# Side-chain changes in a minibinder against a DUF3168 protein

The target was a DUF3168 domain-containing protein from Pseudomonadota, and the sequence used may represent just one domain of it.

Target sequence: MRTTVYARLFDRLADLIPSLQSAHAGAVFCAPPRIPDDMAVYCHIAAVEGDMRLIELADDNQKKGAVMPAPWLKLRVDMANKLAEVLEMEDTFGYQVIYTGGSAVNPRRAQINMFAMNWLQVMVNFELCFQPADVSVAA

Starting minibinder, 63 residues: MKIYRFTLDKPTYGDLVEILQVAATLPGVLVEFKEEGEDNYMVITHGDDVFVFKLEDSLFKVQ

Folding the sequences together gives this model.
């Protein structure tokens, strides 16, 4: 039975990103907002190594002129075991890294992975769909 | 014990993400997603406080 946050993270990612299994490193996907005042969400496939994926998720709600940065997550996705976990997070409250030297060193590890799962669940409830996107890699 | 219920009608995607970011900074916060009939809710519990956000039905219902 798939009851861990890591399994649930994977399931939500697979639901939201249909091309996840076949996506190449460097691919970018965009989930457009469902209403005009919301922001898009971007997914960047940063690396693919066998059954492992490194992906980045970013919400760009900065277009409203708010100083609060959109959440940004870097996740490791294990396609073989159907698990995902957050490696890094940045938002208004700062930058967080989960592992140093292979050891989990962040006391907020559970809260950060639960945030990621809840964020993805909101995307599912809003019926967002990640589609291939053309995005400049340069600033 | 007091139970407070706060309801935000028709929250945007961005509203909910901001709320989740704040919730993630607090210890002892429970976030749940509940379905009642055709309605979906995000429910946040923190101590005696309960916050209810009605989802999806307010944004995507046609008719």
């Amino acid at each position: 039975m798939r009851t861990t946050v890591y399994a649930r993270l994977f399931d939500r990612l697979a639901d939201l990103i249909p091309s996840l299994q076949s996506a190449h490193a460097g691919a970018v996907f965009c989930a457009p907002p469902r209403i005009p005042d919301d922001m898009a969400v971007y997914c960047h496939i940063a690396a693919v190594e066998g059954d492992m994926r490194l992906i980045e998720l970013a919400d760009d709600n900065q277009k409203k002129g708010a100083v609060m940065p959109a959440p940004w997550l870097k996740l490791r996705v294990d396609m073989a075991n159907k698990l995902a976990e957050v490696l890094e997070m940045e938002d208004t409250f700062g930058y967080q890294v989960i592992y140093t030297g292979g050891s989990a060193v962040n006391p907020r590890r559970a809260q950060i992975n639960m945030f990621a799962m809840n964020w993805l669940q909101v995307m599912v409830n809003f019926e967002l769909c990640f589609q291939p996107a053309d995005v400049s890699v340069a600033a | 014990m007091k139970i407070y219920r706060f309801t935000l009608d028709k929250p945007t995607y961005g509203d909910l993400v901001e709320i989740l970011q704040v919730a993630a900074t607090l210890p002892g916060v429970l976030v749940e997603f509940k379905e009642e009939g055709e309605d979906n809710y995000m429910v946040i519990t923190h101590g005696d406080d309960v916050f209810v956000f009605k989802l999806e039905d307010s944004l995507f219902k046609v008719q």

The site ran along a helical stretch of the target bearing Phe115, Asn118, Trp119, Val122 and Phe126. This largely hydrophobic surface was bordered by the target's Asp59, on a strand, and by loops carrying Ile35, Asp38 and Pro71. The starting binder laid its first helix along it, with support from its strands and C-terminal loop.

No affinity was measured for any design: the structures and outcomes are all predictions. A script chose the changes and applied each pair to the current lead, initially the starting design.

## Design 1: Y13L and L20N

With Y13L and L20N, both in the binder's first helix, the design ranked far worse than the start. Binder Tyr13 had hydrogen-bonded to target Asp59 and Trp119 while nestling among Val41, Val122, Phe126 and Leu128. Binder Leu20 had rested against target Phe115 and Asn118.

The variant could not be placed reliably, so its contacts were unknown. Leucine lacks tyrosine's ring and hydroxyl, and asparagine puts a polar amide where hydrocarbon had been. Either could have contributed.

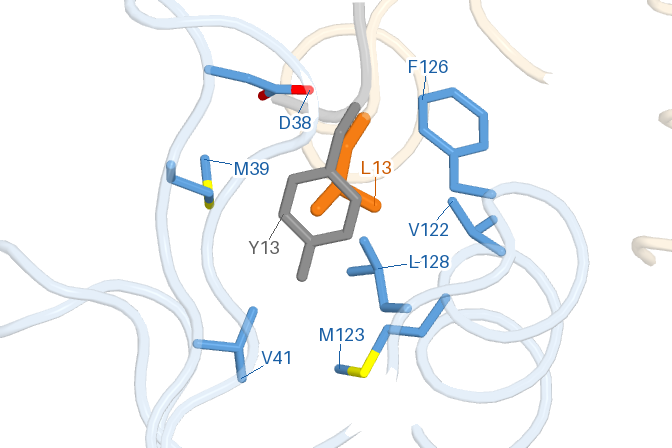
Y13L near target Asp38, Val41, Val122 and Phe126, with the old side chain gray, the new one orange and target residues blue. Dashes in these pictures mark polar contacts in a single prediction; some don't hold up in repeat predictions, and the text doesn't count them.

## Design 2: T12Y and F60L

The loop changes T12Y and F60L were predicted to be harmless but offered no gain, and the start remained the current lead. Binder Tyr12 touched target Ile35, as threonine had. Binder Leu60 lay against target Arg34, whereas phenylalanine had met Phe126. Both loop positions appeared to allow some variation.

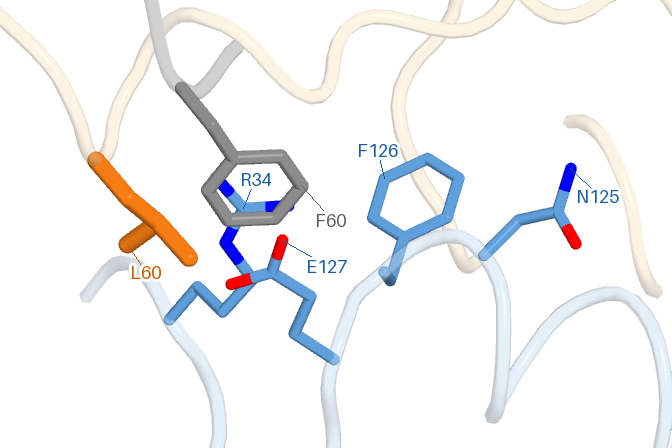
F60L with target Arg34, Asn125, Phe126 and Glu127.

## Design 3: V17K and Q21Y

Together, V17K and Q21Y in the first helix were predicted to improve binding, and this design became the current lead. Binder Val17 had made nonpolar contact with target Pro71 and Trp119. Lysine kept the Trp119 contact and formed a salt bridge with target Asp59, a natural fit for a hydrocarbon stem ending in a positive charge.

Binder Tyr21 retained glutamine's contacts with target Pro71 and Phe115, reached Met68 and Pro69, and hydrogen-bonded to Asp91. Both new side chains thus combined packing with a polar bond, and this design alone could not divide the credit.

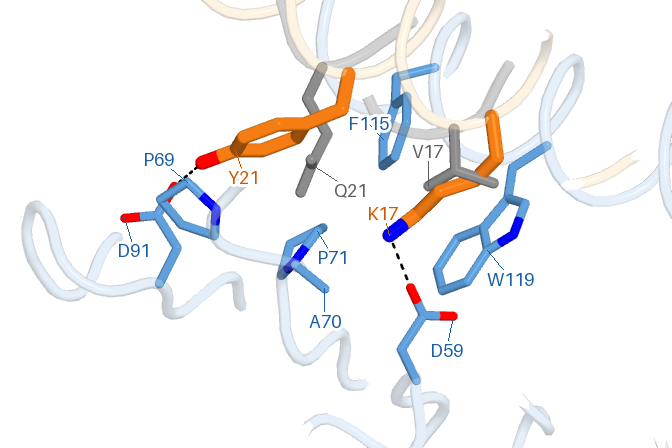
V17K and Q21Y among target Asp59, Pro71, Asp91, Phe115 and Trp119.

## Design 4: T12V and K61N

The predicted effect of the loop changes T12V and K61N was strongly negative. In the current lead, binder Thr12 touched target Ile35, and binder Lys61 only grazed target Asn125. No dependable bound structure emerged for the variant. It had lost a hydroxyl and a positive charge, but the modest earlier contacts did not explain so large a drop.

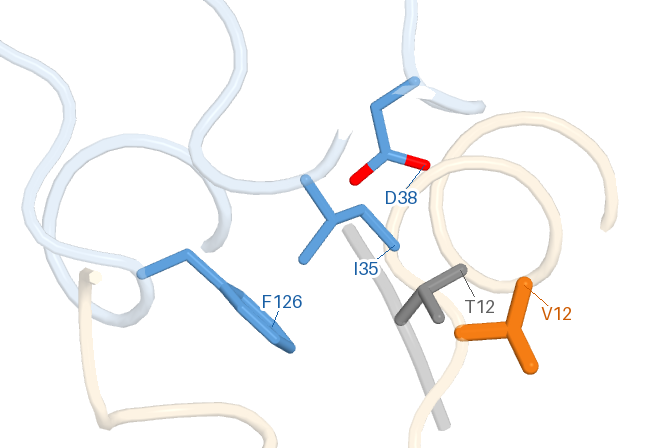
T12V, with the variant overlaid on the earlier design's pose, beside target Ile35, Asp38 and Phe126.

## Design 5: L16W and K61Y

L16W in the first helix and K61Y in the C-terminal loop were predicted to impair binding severely. Binder Trp16 met target Val122 and Phe126 just as leucine had, and binder Tyr61 stayed at the fringe of target Asn125.

These contacts left the result unexplained. The bulky indole may have fitted poorly, although this design and Design 4 both removed binder Lys61, so that residue may have mattered more than its position suggested.

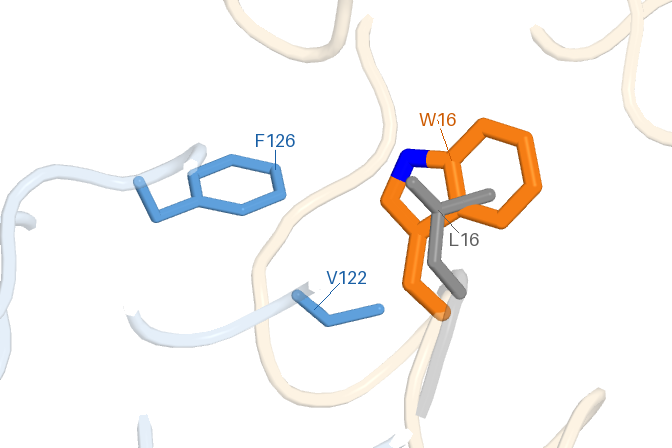
L16W against target Val122 and Phe126.

## Design 6: F60Y and V62P

Carrying F60Y and V62P in the C-terminal loop, this design ranked about level with the current lead and was not kept. Binder Phe60 had contacted target Val122, Asn125 and Phe126. Tyrosine gave up Val122 but added a hydrogen bond to Asn125, possibly an even trade. Binder Pro62, like valine, hardly reached the target, while the backbone of binder Gln63 gained a hydrogen bond to target Asn125.

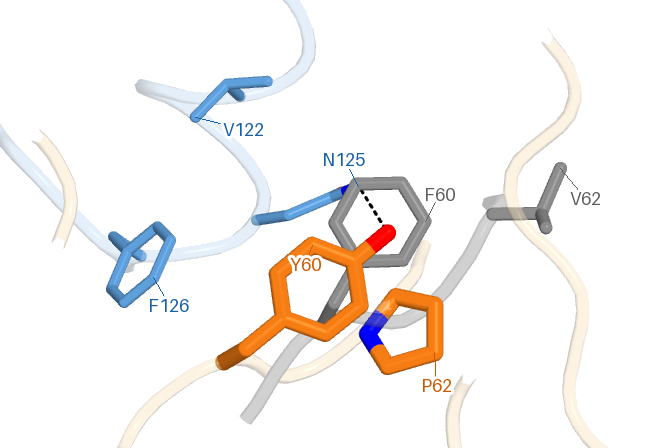
F60Y and V62P near target Val122, Asn125 and Phe126.

## Design 7: K17Y and E18W

The neighboring helix changes K17Y and E18W were predicted to be harmful. Binder Tyr17 lay against target Pro71 and Trp119 and offered Asp59 a neutral hydrogen bond in place of the salt bridge. Binder Trp18 settled on target Met68 and Pro69, in a region glutamate had only brushed. The added aromatic contact brought no net benefit. Losing the charge pair was a plausible cause, though the tryptophan could not be excluded.

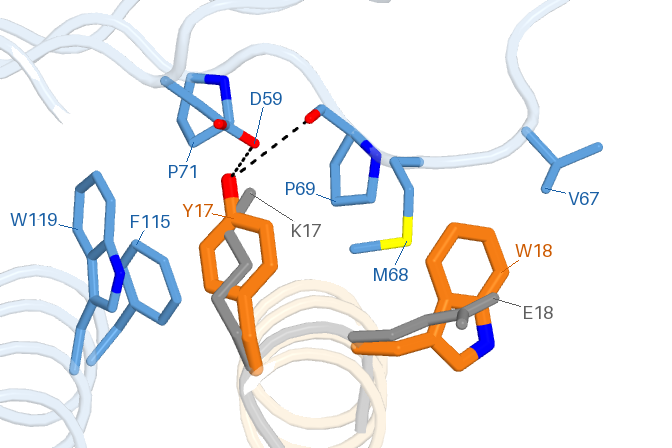
K17Y and E18W with target Asp59, Met68, Pro69, Pro71 and Trp119.

## Design 8: P11I and L20V

For P11I and L20V the predicted effect was neutral, leaving the current lead in place. Binder loop position 11 remained at the edge of target Phe126. In the helix, binder Val20 preserved leucine's contacts with target Phe115 and Asn118, suggesting that a smaller hydrophobic side chain sufficed. Elsewhere, binder Lys61 gained a salt bridge to target Glu127, and binder Leu26 lost its backbone hydrogen bond to target Gln111.

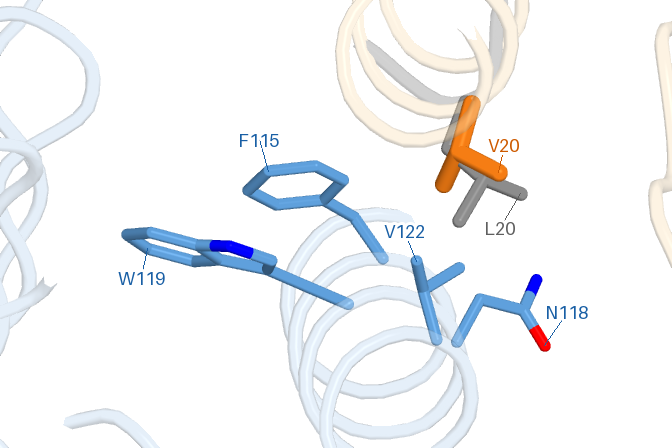
L20V beside target Phe115, Asn118, Trp119 and Val122.

## Design 9: Y13A and L20Y

The helix changes Y13A and L20Y gave a design that ranked far worse. Binder Ala13 touched target Phe126 and made a backbone hydrogen bond to Asp38, but it lost tyrosine's hydrogen bond to Trp119 and its packing against Trp119, Val122, Met123 and Leu128. Binder Tyr20 met the same target residues as leucine, Phe115 and Asn118.

Vacating the space filled by binder Tyr13 seemed the likelier cause and agreed with Design 1. Both designs also altered position 20, however, so neither isolated it.

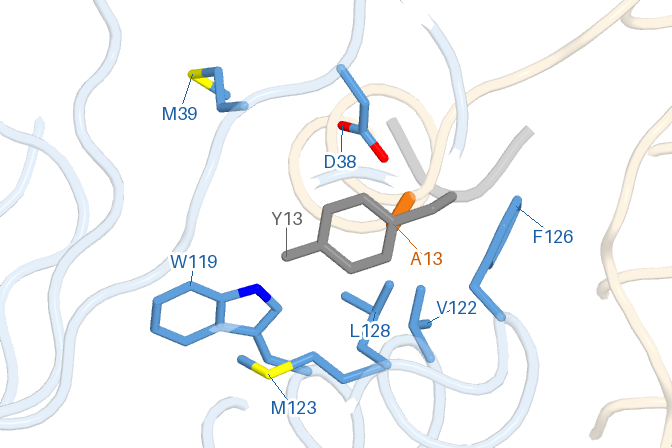
Y13A among target Asp38, Trp119, Val122, Met123, Phe126 and Leu128.

## Design 10: L26P and F60V

L26P and F60V, in separate loops, were predicted to impair binding. The backbone of binder Leu26 had hydrogen-bonded to target Gln111, and that bond disappeared with proline. So did the backbone bonds from binder Ala24 to target Arg108 and from binder Val31 to target Asn118, perhaps because proline's rigid ring reshaped the loop. Binder Val60 kept target Phe126 but no longer reached Val122 or Asn125, so reduced packing may also have contributed.

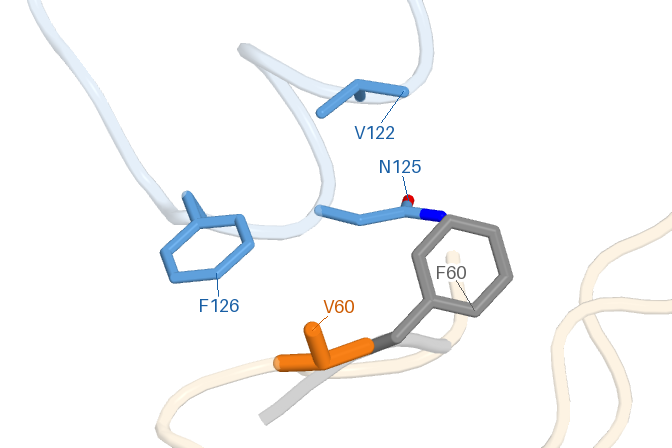
F60V with target Val122, Asn125 and Phe126.

## Design 11: P11V and V62Q

The loop changes P11V and V62Q had a negative predicted effect. Binder position 11 skimmed target Phe126 before and after, and position 62 exchanged a marginal approach to target Asn125 for one to Arg34. Binder Leu59 lost contact with target Phe126, while binder Phe33 gained target Gln121. A shift of the C-terminal loop was possible, but the changed residues' own contacts offered no explanation.

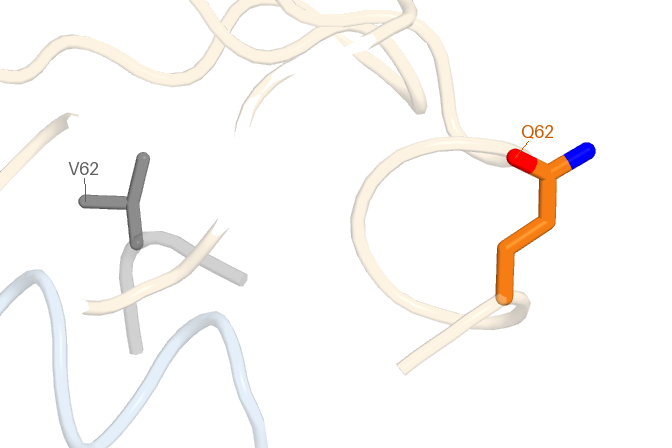
V62Q, with the old binder overlaid on the new pose and no target residue near enough to draw.

## Design 12: T12Y and K17A

Combining T12Y with K17A was predicted to be very harmful. The variant had no trustworthy placement on the target. In the current lead, binder Thr12 touched target Ile35, and binder Lys17 lay along target Trp119 and paired with Asp59, a salt bridge that alanine cannot make. Since T12Y had been tolerated in Design 2, albeit in a different background, suspicion fell mainly on the loss of lysine.

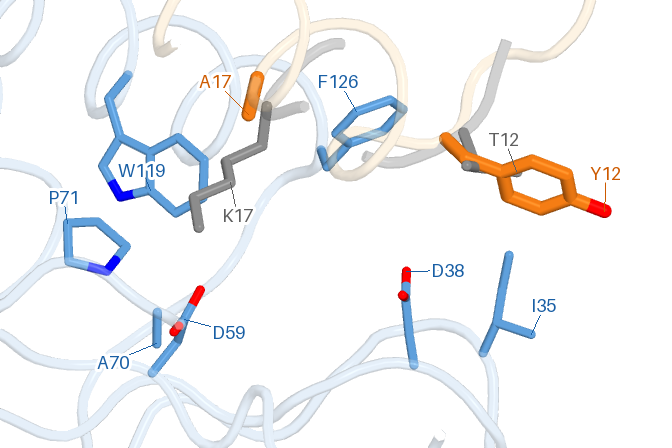
K17A and T12Y with target Ile35, Asp38, Asp59 and Trp119.

## Design 13: L26M and F60Y

With L26M and F60Y the ranking was essentially unchanged, and neither was carried forward. Binder Met26 preserved the backbone hydrogen bond to target Gln111 that proline had lost. Binder Tyr60 again hydrogen-bonded to target Asn125 and leaned on Phe126. As in Design 6, the extra hydroxyl found a partner without any evident advantage.

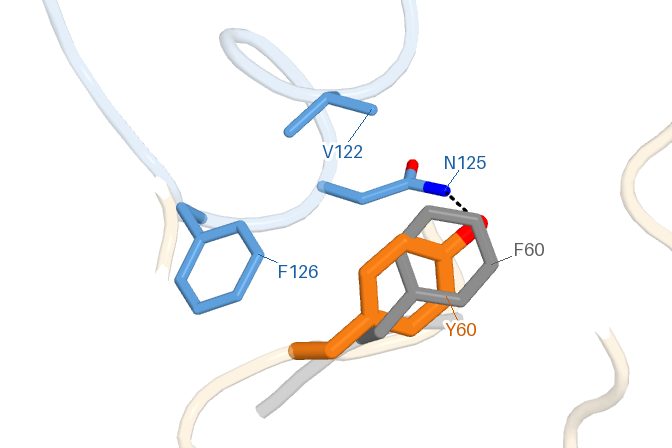
F60Y beside target Val122, Asn125 and Phe126.

## Design 14: G14R and K17I

G14R and K17I, both in the first helix, were predicted to impair binding greatly. Binder Gly14 had made a backbone hydrogen bond to target Asp38, whereas arginine rested on Met39 without it. Binder Ile17 contacted target Trp119 and Val122 but had no charge to offer Asp59. Nonpolar contact alone apparently did not replace lysine in this background, though the arginine may have shared in the loss.

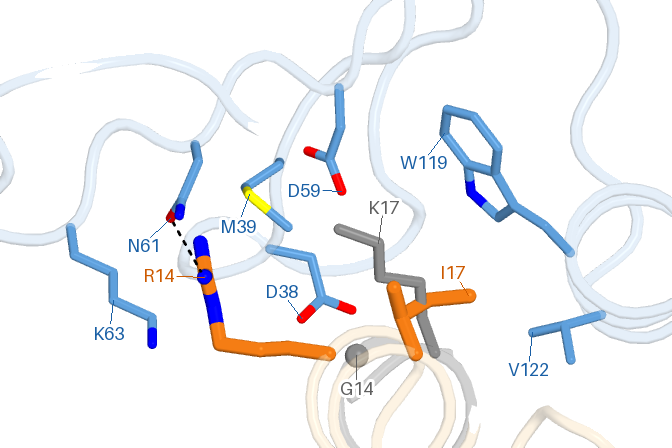
K17I and G14R near target Asp38, Met39, Asp59, Trp119 and Val122.

## Design 15: Y21Q and V62L

The reversion Y21Q, paired with V62L, was predicted to be harmless, and the current lead stood. Binder Gln21 held on to target Pro71 and Phe115 but lost Met68, Pro69 and the hydrogen bond to Asp91. Binder Leu62 remained peripheral, and binder Lys17 added packing against target Asp59. Tyrosine's extra contacts appeared dispensable, hinting that lysine had supplied more of the gain in Design 3.

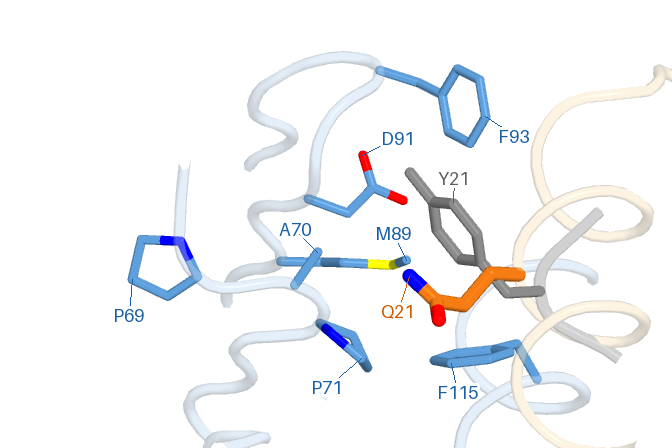
Y21Q with target Pro69, Pro71, Asp91 and Phe115.

## Design 16: F33P and F60L

After F33P and F60L, the design ranked worse than the current lead. Phe33, on the binder's second strand, had covered target Asn118 and Val122, while proline met Asn118 and Gln121. Binder Leu60 retained only target Phe126, with which binder Leu59 lost contact. Proline lacks the backbone NH used in strand pairing, and F60L had been tolerated in Design 2, so a disturbed strand was a reasonable but unproven explanation.

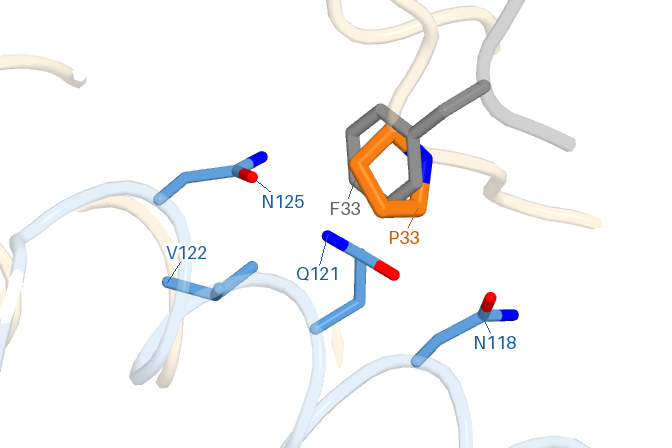
F33P beside target Asn118, Gln121, Val122 and Asn125.

## Design 17: T12S and Y21Q

T12S and Y21Q made little predicted difference and were not retained. Binder Ser12, lacking threonine's methyl group, lost contact with target Ile35. Binder Gln21 again kept target Pro71 and Phe115 while giving up the bond to Asp91. Neither lost interaction seemed essential.

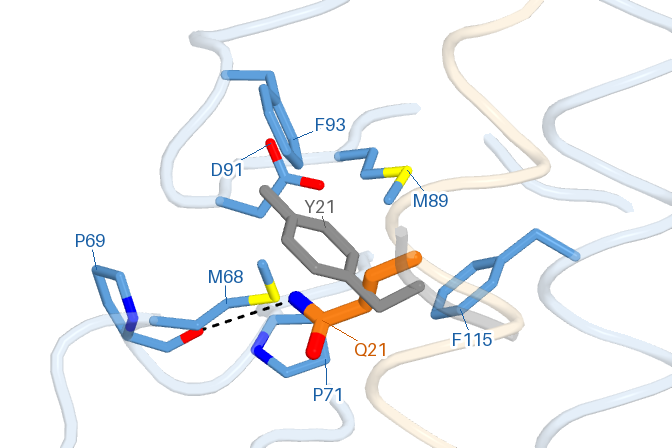
Y21Q near target Met68, Pro71, Asp91 and Phe115.

## Design 18: V22E and A24F

V22E and A24F, toward the end of the first helix, were predicted to improve binding greatly, making this design the current lead. Binder Ala24 had packed only against target Phe115. Phenylalanine extended to Met89, Arg108, Gln111 and Ile112 as well, and kept the backbone hydrogen bond to Arg108. Binder Val22 had scarcely reached target Met68, and glutamate made no persistent contact.

The gain came despite the loss of backbone hydrogen bonds to target Gln111 and Asn118. The contacts suggested that the ring filled a largely nonpolar recess that alanine had left open. Still, neither change was tested alone, and an exposed glutamate could have helped indirectly.

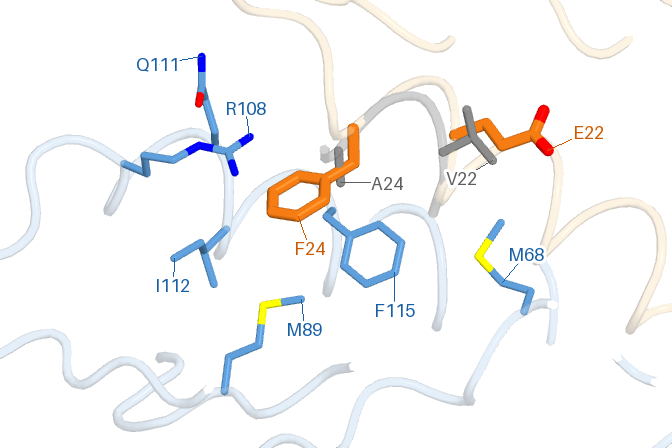
A24F and V22E with target Met68, Met89, Arg108, Gln111, Ile112 and Phe115.

## Design 19: G14R and Y21Q

A design with G14R and Y21Q ranked about the same as the current lead and did not replace it. This time binder Arg14 kept the backbone hydrogen bond to target Asp38, while touching Met39 and bonding to the backbone of Asp37. Binder Gln21 lost target Met68 and Asp91 but retained Pro71 and Phe115. Tolerance of arginine here pointed toward K17I as the larger problem in Design 14, although the backgrounds differed.

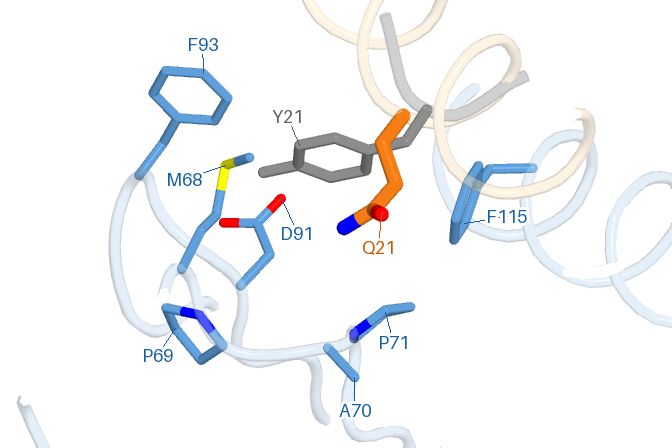
Y21Q among target Met68, Pro71, Asp91, Phe93 and Phe115.

## The final design

Design 18 was the best overall and ranked far better than the start, with a confidently predicted interface. It carried V17K, Q21Y, V22E and A24F.

Final sequence: MKIYRFTLDKPTYGDLKEILYEAFTLPGVLVEFKEEGEDNYMVITHGDDVFVFKLEDSLFKVQ

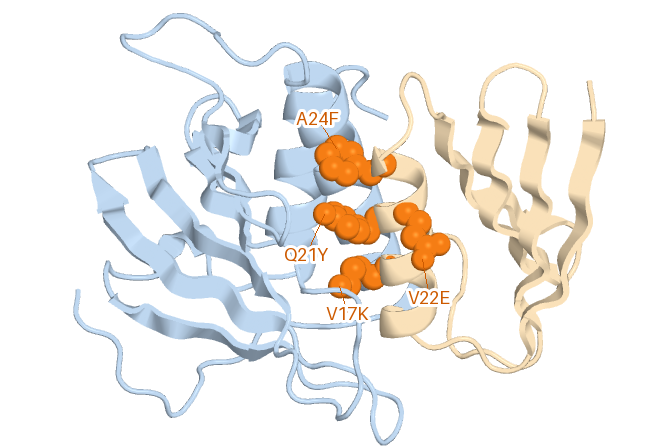
The whole final complex, with the target pale blue, the binder pale orange and side chains that differ from the start as orange spheres.

## What this target wants from a binder

The predictions favored a binder helix anchored at positions 13, 17 and 24, though paired changes made each assignment an inference. Position 13 suited tyrosine, with its ring among target Val122, Met123 and Phe126 and its hydroxyl bonded to Asp59 and Trp119. Position 17 suited lysine, which ran along target Trp119 to pair with Asp59. Position 24 suited phenylalanine, set against target Met89, Ile112 and Phe115 and accompanied by binder Glu22.

In support, the favored designs kept leucine at binder position 16, leucine or valine at 20, phenylalanine at 33, and lysine at 61. Binder position 21 accepted tyrosine or glutamine, and position 60 held either phenylalanine or tyrosine against target Phe126.

The predictions disfavored designs that shrank binder Tyr13, replaced Lys17 or Lys61, enlarged Leu16 to tryptophan, or put proline at 26 or 33. Even peripheral changes, such as P11V with V62Q, could lower the ranking, and extra hydrogen bonds at the rim did not reliably raise it.